User: A flat, helix-lined surface poses a mixed problem: greasy and aromatic side chains that want to be buried sit among arginines that want a partner or room. The target is a bacterial protein containing a 2-deoxy-5-keto-D-gluconate 6-phosphate aldolase domain, and the binder is a 63-residue minibinder. I want to work out which side chains suit this site.
Target sequence: MARSIRELQDAGVEPDVWKIEGLERHGDFEAIAAVARRDARGNVGCIVLGRGENEQHVRAWLATAAAVRGFIGFAVGRTTFWEPLVALRDEEIAREAAVAEIARRYRQWVDVFEQARSAALGCDSAPAAARPPDTVAPAPPPQHGSEP
Starting binder sequence: HKTQEEKAQEVRDFVRDVLEKAGIPDPEAERRRVFMRELSKDLFDYFGVDPSLFDIDDFINQV

Advisor: Nobody has made or tested any binder discussed here; structures and binding effects alike are computed. In the starting model, helix 1 of the binder lays F14 and V18 against the target's V99 and I102, with D17 paired to the target's R95. A loop carrying I24 and E28 leads into helix 2, where F35, L39 and D42 meet the target's F81, and L43 and Y46 reach L85.

User: The first candidate has three substitutions: F to K at position 14, E to R at position 28 and Y to L at position 46. F14 packs against the target's R95, A98, V99 and I102, E28 forms a salt bridge with R117, and Y46 lies on L85 and R89, with a side-chain hydrogen bond to their backbone. Is this an upgrade?

Advisor: No, a large downgrade is predicted, so the starting design stays the running best. The model no longer places the binder reliably, so new contacts can't be read. A likely factor is charge: K14 and R28 both bring positive charge towards target arginines. The three substitutions can't be separated, though.

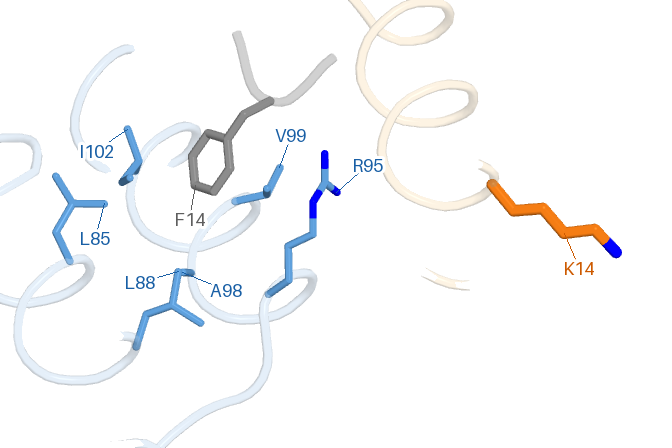
F to K at position 14, with the old side chain in gray, the new one in orange and the target's L85, L88, R95, A98, V99 and I102 in blue. Only one of the repeated predictions is pictured each time, with dashes for its possible hydrogen bonds; the text follows the consensus of the predictions, so the two can differ.

User: Next, a single substitution in helix 1: E to D at position 10. E10 only grazes the target's R95. Is this variant a poorer binder than the running best?

Advisor: No, it is predicted to be an equivalent binder, and the running best is unchanged. D10 has no lasting contact with the target. In the loop, D26 gains packing on Y106 and V110 while I24 loses R107 and V110. Position 10 probably has little at stake, since the original side chain hardly engaged.

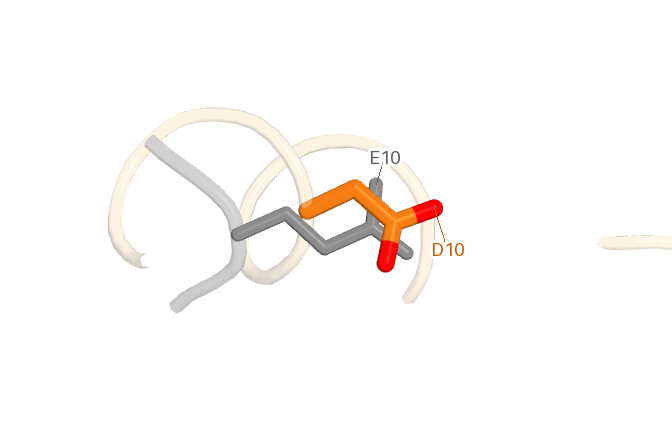
E to D at position 10, where no target residue is close enough to be drawn.

User: Now two in helix 2: E to M at position 30 and D to E at position 42. E30 has only a marginal contact with the target's I72, and D42 packs on F81. Do they help or hurt?

Advisor: Neither, by prediction, so the running best stays. M30 reaches V17, P133 and D134 on the target, and E42 keeps F81 while adding a salt bridge with R78. The contacts don't explain why these apparent gains bring no advantage.

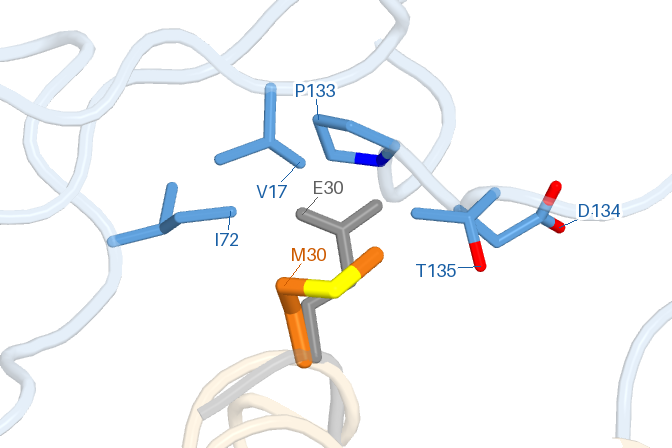
E to M at position 30, with the old binder laid onto the new pose and the target's V17, I72, P133, D134 and T135 shown.

User: Take a candidate with three isoleucines: F to I at position 14, A to I at position 22 and E to I at position 38. F14 has the contacts described earlier. A22 sits against the target's A103, and its backbone hydrogen-bonds to R107. E38 lightly touches V76 and F81. Is it an upgrade?

Advisor: No, the prediction is a large downgrade, and the running best holds. I14 keeps only a slight touch on R95. I22 retains its backbone bond and adds Y106, and I38 packs on I47 and A75, but the whole pose moves. I24 loses R107, D26 its hydrogen bond to Y106, and E28 its salt bridge with R117. Isoleucine may simply fill less of the space that the phenylalanine ring occupied, though the blame can't be assigned to one substitution.

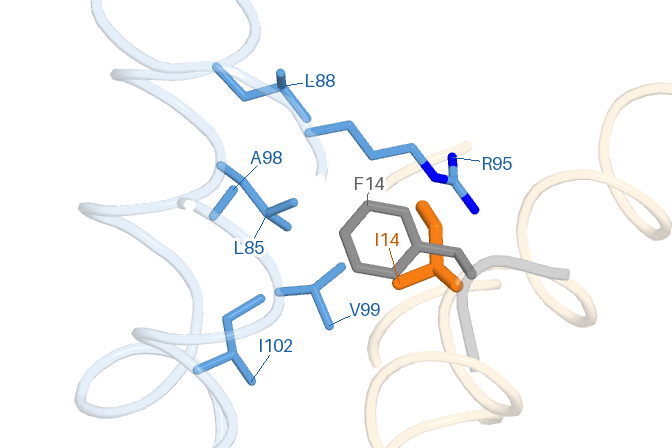
F to I at position 14, beside the target's L85, L88, R95, A98, V99 and I102.

User: The next candidate combines L to I at position 19, F to W at position 35 and D to L at position 42. L19 just brushes the target's Y106, F35 packs on F81 and Y106, and D42 on F81. Is this a poorer binder than the running best?

Advisor: Yes, a poorer binder is predicted, and it is not carried forward. W35 keeps both aromatic neighbours and adds T80, while I19 and L42 touch what their predecessors did. Elsewhere, D26 loses its hydrogen bond to Y106, and E28 comes near the target's E114, a like charge. Those side effects may contribute, but the direct contacts don't account for the result.

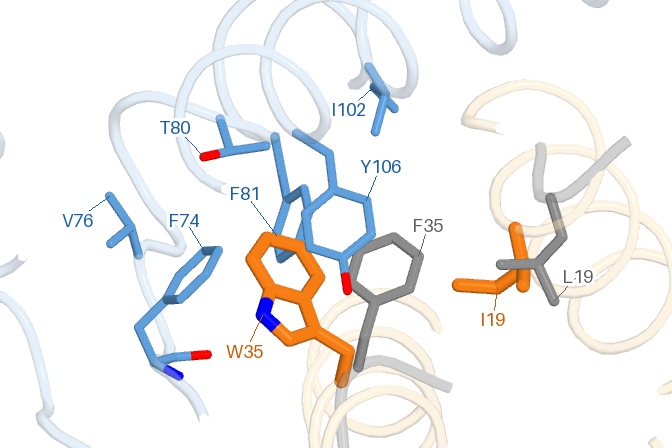
F to W at position 35 and L to I at position 19, near the target's F74, V76, T80, F81, I102 and Y106.

User: Early in helix 2, try R to S at position 31 with V to H at position 34. R31 packs on the target's F74 and pairs with E114, but also lies near the like-charged R117. V34 packs on I47. Does the pair help or hurt?

Advisor: It helps, according to the prediction, and the running best now carries S31 and H34. The S31 side chain hydrogen-bonds to the backbone of F74, and H34 packs on A75. Around them, E30 forms a salt bridge with K19, E28 packs on I72 and E38 on F81, while E28 gives up its R117 salt bridge and D26 its bond to Y106. Removing a positive charge near R117 may be part of the benefit, but the two substitutions were not separated.

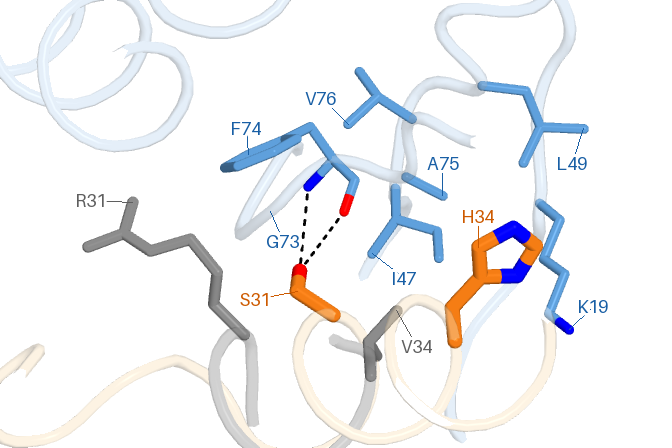
R to S at position 31 and V to H at position 34, with the target's K19, I47, L49, G73, F74, A75 and V76.

User: On that background, consider R to M at position 32, L to M at position 39 and Y to N at position 46. R32 scarcely meets the target's Y106, L39 packs on F81 and I102, and Y46 now packs on R89. Is this an upgrade?

Advisor: No, a downgrade is predicted, and the running best remains. M32 gains a backbone hydrogen bond to Y106, M39 keeps its neighbours, and N46 packs on L85 and R89 with a hydrogen bond to R89. Losses fall in the loop, where I24 leaves V110 and E28 leaves I72. The contacts give no clear reason, and three substitutions share the result.

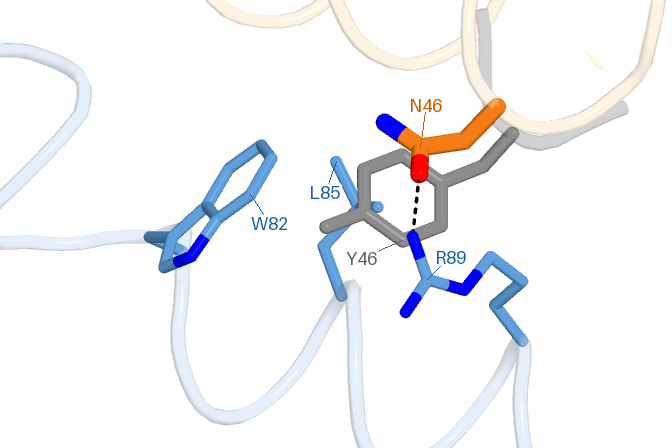
Y to N at position 46, with the old binder laid onto the new pose and the target's W82, L85 and R89 shown.

User: Back to helix 1, with F to Y at position 14 and A to I at position 22. F14 now packs on the target's L88, R95, A98, V99 and I102. A22 still sits on A103, with its backbone bonded to R107. Is this variant a poorer binder than the running best?

Advisor: Yes, the model expects a poorer binder, so it is set aside. Y14 keeps L88, R95 and V99 but loses A98 and I102. I22 adds Y106, yet V18 loses A103 and I24 loses Y106. The extra hydroxyl of tyrosine may suit this greasy patch less well, although the bulkier I22 could equally be responsible.

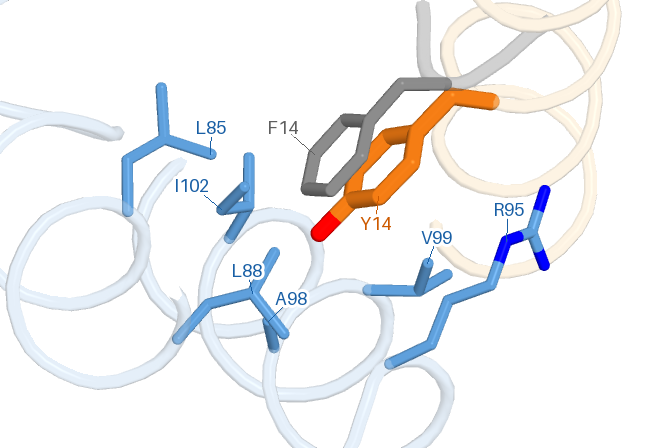
F to Y at position 14, facing the target's L85, L88, R95, A98, V99 and I102.

User: A single substitution in helix 2 now: D to Y at position 42. D42 forms a salt bridge with the target's R78 and packs on F81. Does it help or hurt?

Advisor: Neither, as predicted; the running best keeps D42. Y42 packs on F81 and W82 but gives up the salt bridge. Contact between aromatic rings may roughly compensate for the lost charge pairing.

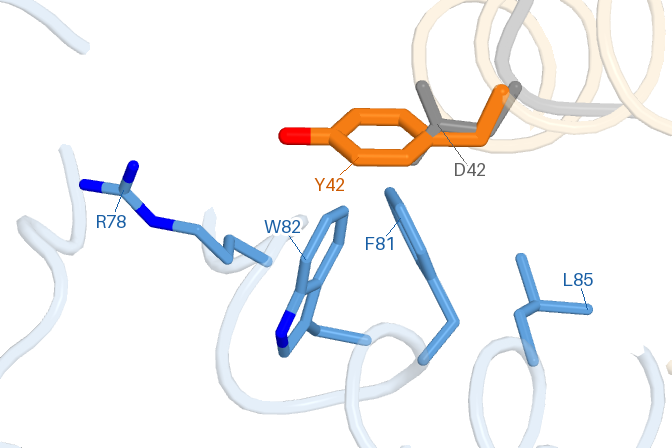
D to Y at position 42, with the old binder laid onto the new pose and the target's R78, F81, W82 and L85 shown.

User: What about A to V at position 22 with R to K at position 32? A22 has the same A103 packing and backbone bond to R107, and R32 still only skims Y106. Is it an upgrade?

Advisor: No, more of a sidegrade by prediction, and the running best is kept. V22 holds both of A22's interactions and adds Y106, while K32 skims the same residue as before. I24, however, loses Y106 and V110. The added bulk at 22 may merely trade places with I24's packing.

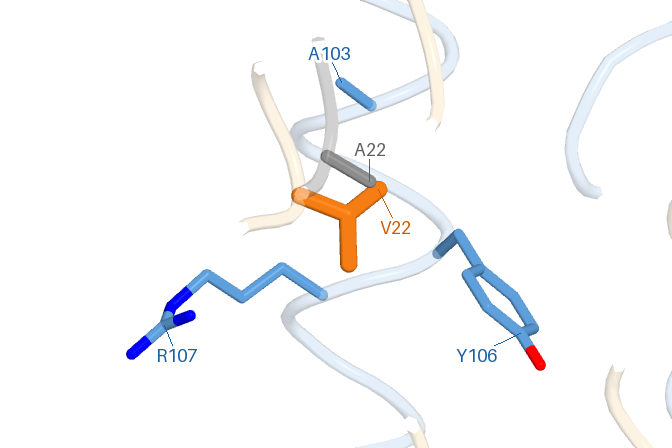
A to V at position 22, close to the target's A103, Y106 and R107.

User: In the loop before helix 2, try P to F at position 27. P27 has no steady contact with the target. Is this variant a poorer binder than the running best?

Advisor: No, it is predicted to be a better binder, and F27 joins the running best. Its ring packs on the target's F74, V110, F113 and E114. As the only substitution, it can take the credit: a large aromatic side chain probably buries greasy surface that the proline left uncovered.

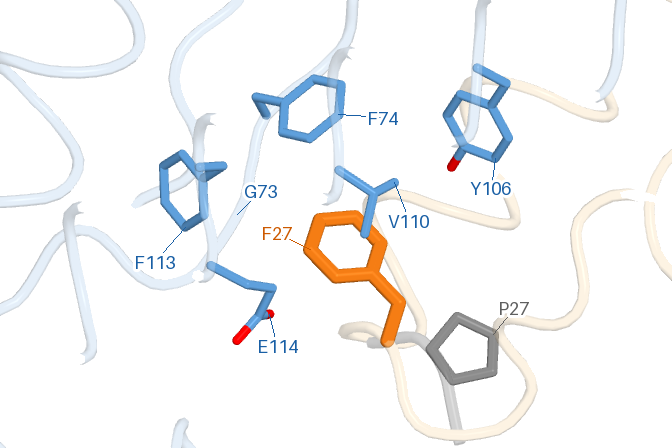
P to F at position 27, among the target's G73, F74, Y106, V110, F113 and E114.

User: Now V to H at position 18 and S to D at position 31. V18 packs on the target's V99, I102 and A103, and the S31 side chain hydrogen-bonds to the backbone of F74. Do they help or hurt?

Advisor: They hurt, badly, in the prediction, and the running best is unchanged. The modelled complex is too uncertain to give new contacts. Histidine is more polar than valine, so it may fit poorly against V99 and I102, but D31 could also be at fault.

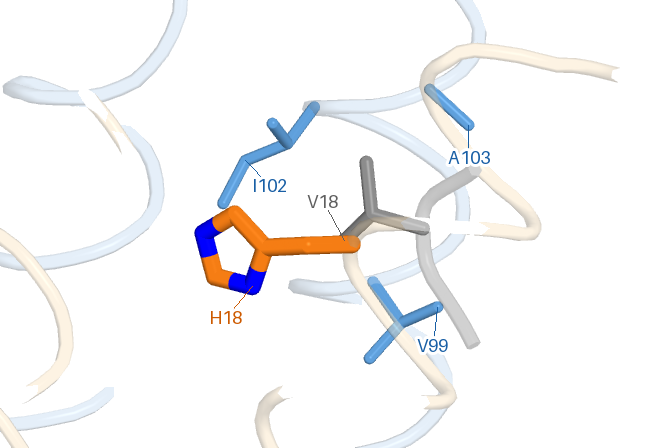
V to H at position 18, laid onto the earlier design's pose with the target's V99, I102 and A103.

User: Three conservative substitutions: I to V at position 24, S to T at position 31 and D to E at position 42. I24 packs on the target's Y106, R107 and V110, S31 bonds to the F74 backbone, and D42 packs on R78 and F81 and pairs with R78. Is this an upgrade?

Advisor: Yes, a predicted upgrade, and all three enter the running best. V24 keeps every neighbour. T31 keeps the hydrogen bond and also packs on F74. E42 gives up R78 but packs on F81, W82 and L85. Threonine's extra methyl group plausibly helps against F74, though the gain belongs to the trio.

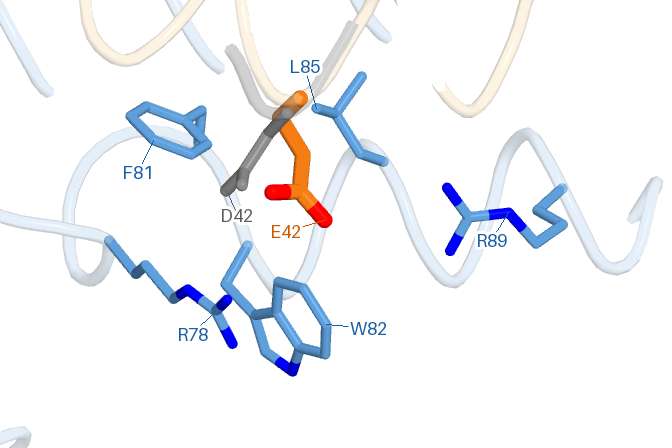
D to E at position 42, with the target's R78, F81, W82, L85 and R89.

User: Next, V to T at position 18, L to V at position 39 and Y to W at position 46. V18 packs on the target's V99, I102 and A103, L39 on F81 and I102, and Y46 on L88 and R89. Is this a poorer binder than the running best?

Advisor: No, an equivalent binder is predicted, so the running best stays. T18 loses V99 and V39 loses I102, whereas W46 spreads over L85, V86, L88 and R89. E42 also regains a salt bridge with R78. The smaller side chains' losses may offset the larger ring's gains.

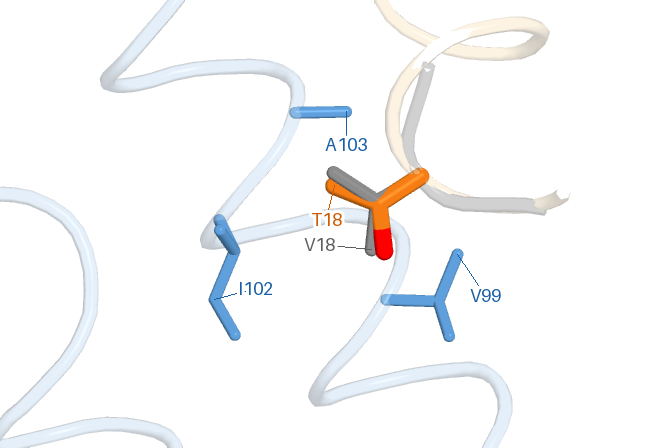
V to T at position 18, against the target's V99, I102 and A103.

User: In the loop, a lone substitution: E to S at position 28. E28 now packs on the target's I72. Does it help or hurt?

Advisor: It hurts, by prediction, and E28 is retained. S28 only grazes I72 and G73. The shorter side chain probably can't cover I72 as glutamate does, and here nothing else changed to confuse the comparison.

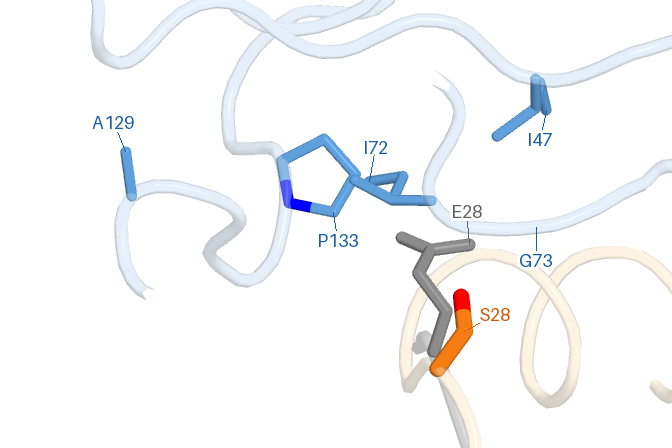
E to S at position 28, near the target's I47, I72, G73, A129 and P133.

User: Consider V to Y at position 18, A to D at position 22 and E to R at position 42. V18 and A22 have their usual contacts, and E42 packs on the target's F81, W82 and L85. Is it an upgrade?

Advisor: No, a large downgrade is predicted, and the running best stands. Y18 keeps V18's neighbours, but D22 loses both A103 and the backbone bond to R107, and R42 keeps only F81. The pose shifts, and V24 drops Y106 and R107. Placing R42 near the target's R78 may add repulsion, but the three effects are entangled.

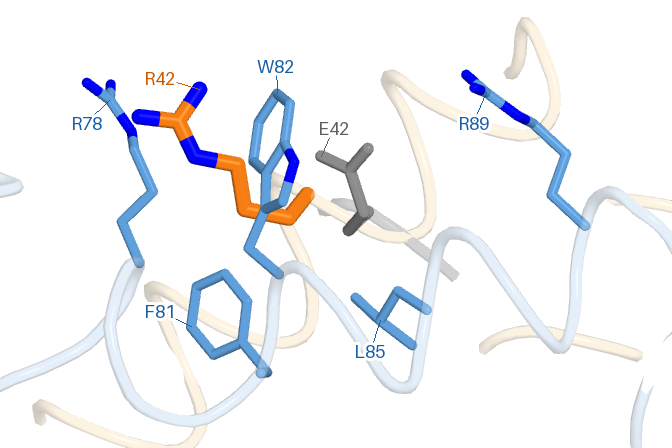
E to R at position 42, with the target's R78, F81, W82, L85 and R89.

User: Which design comes out on top, and what does this target want from a binder?

Advisor: The overall best is the running best after the I24V, S31T and D42E trio. It differs from the start by V24, F27, T31, H34 and E42, and is predicted to bind far better.
Final binder sequence: HKTQEEKAQEVRDFVRDVLEKAGVPDFEAETRRHFMRELSKELFDYFGVDPSLFDIDDFINQV

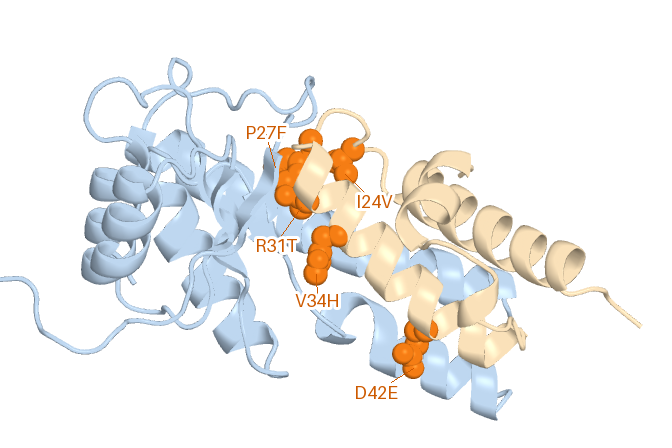
The whole final complex, with the target in pale blue, the binder in pale orange and the side chains that differ from the start as orange spheres.

User: And the lessons, position by position?

Advisor: The predictions favor a greasy face on helix 1. F14 covers L88, V99 and I102; lysine, isoleucine and tyrosine there all appear in weaker candidates, though never alone. V18 should stay small and nonpolar: threonine is tolerated in company, while histidine and tyrosine occur in much weaker combinations. At 22, alanine or valine seems safe, whereas isoleucine and aspartate come with losses. D17 pairs with R95 and was never varied.

In the loop, the clearest lessons come from single substitutions: an aromatic at 27 to cover F74, V110 and F113, and glutamate rather than serine at 28 to cover I72. On helix 2, a small hydroxyl side chain at 31 can bond to the F74 backbone, and H34 arrived with the first of these. F35 and L39 fill the space around I102. Position 42 accepts aspartate, glutamate or tyrosine near F81, while leucine and arginine appear only in weaker mixtures. At 46, a broad aromatic, tyrosine or tryptophan, looks preferable to leucine or asparagine.

What to avoid, with due doubt where substitutions were combined, is new positive charge facing the target's arginines, polar groups against V99 and I102, and trimming side chains that cover greasy surface.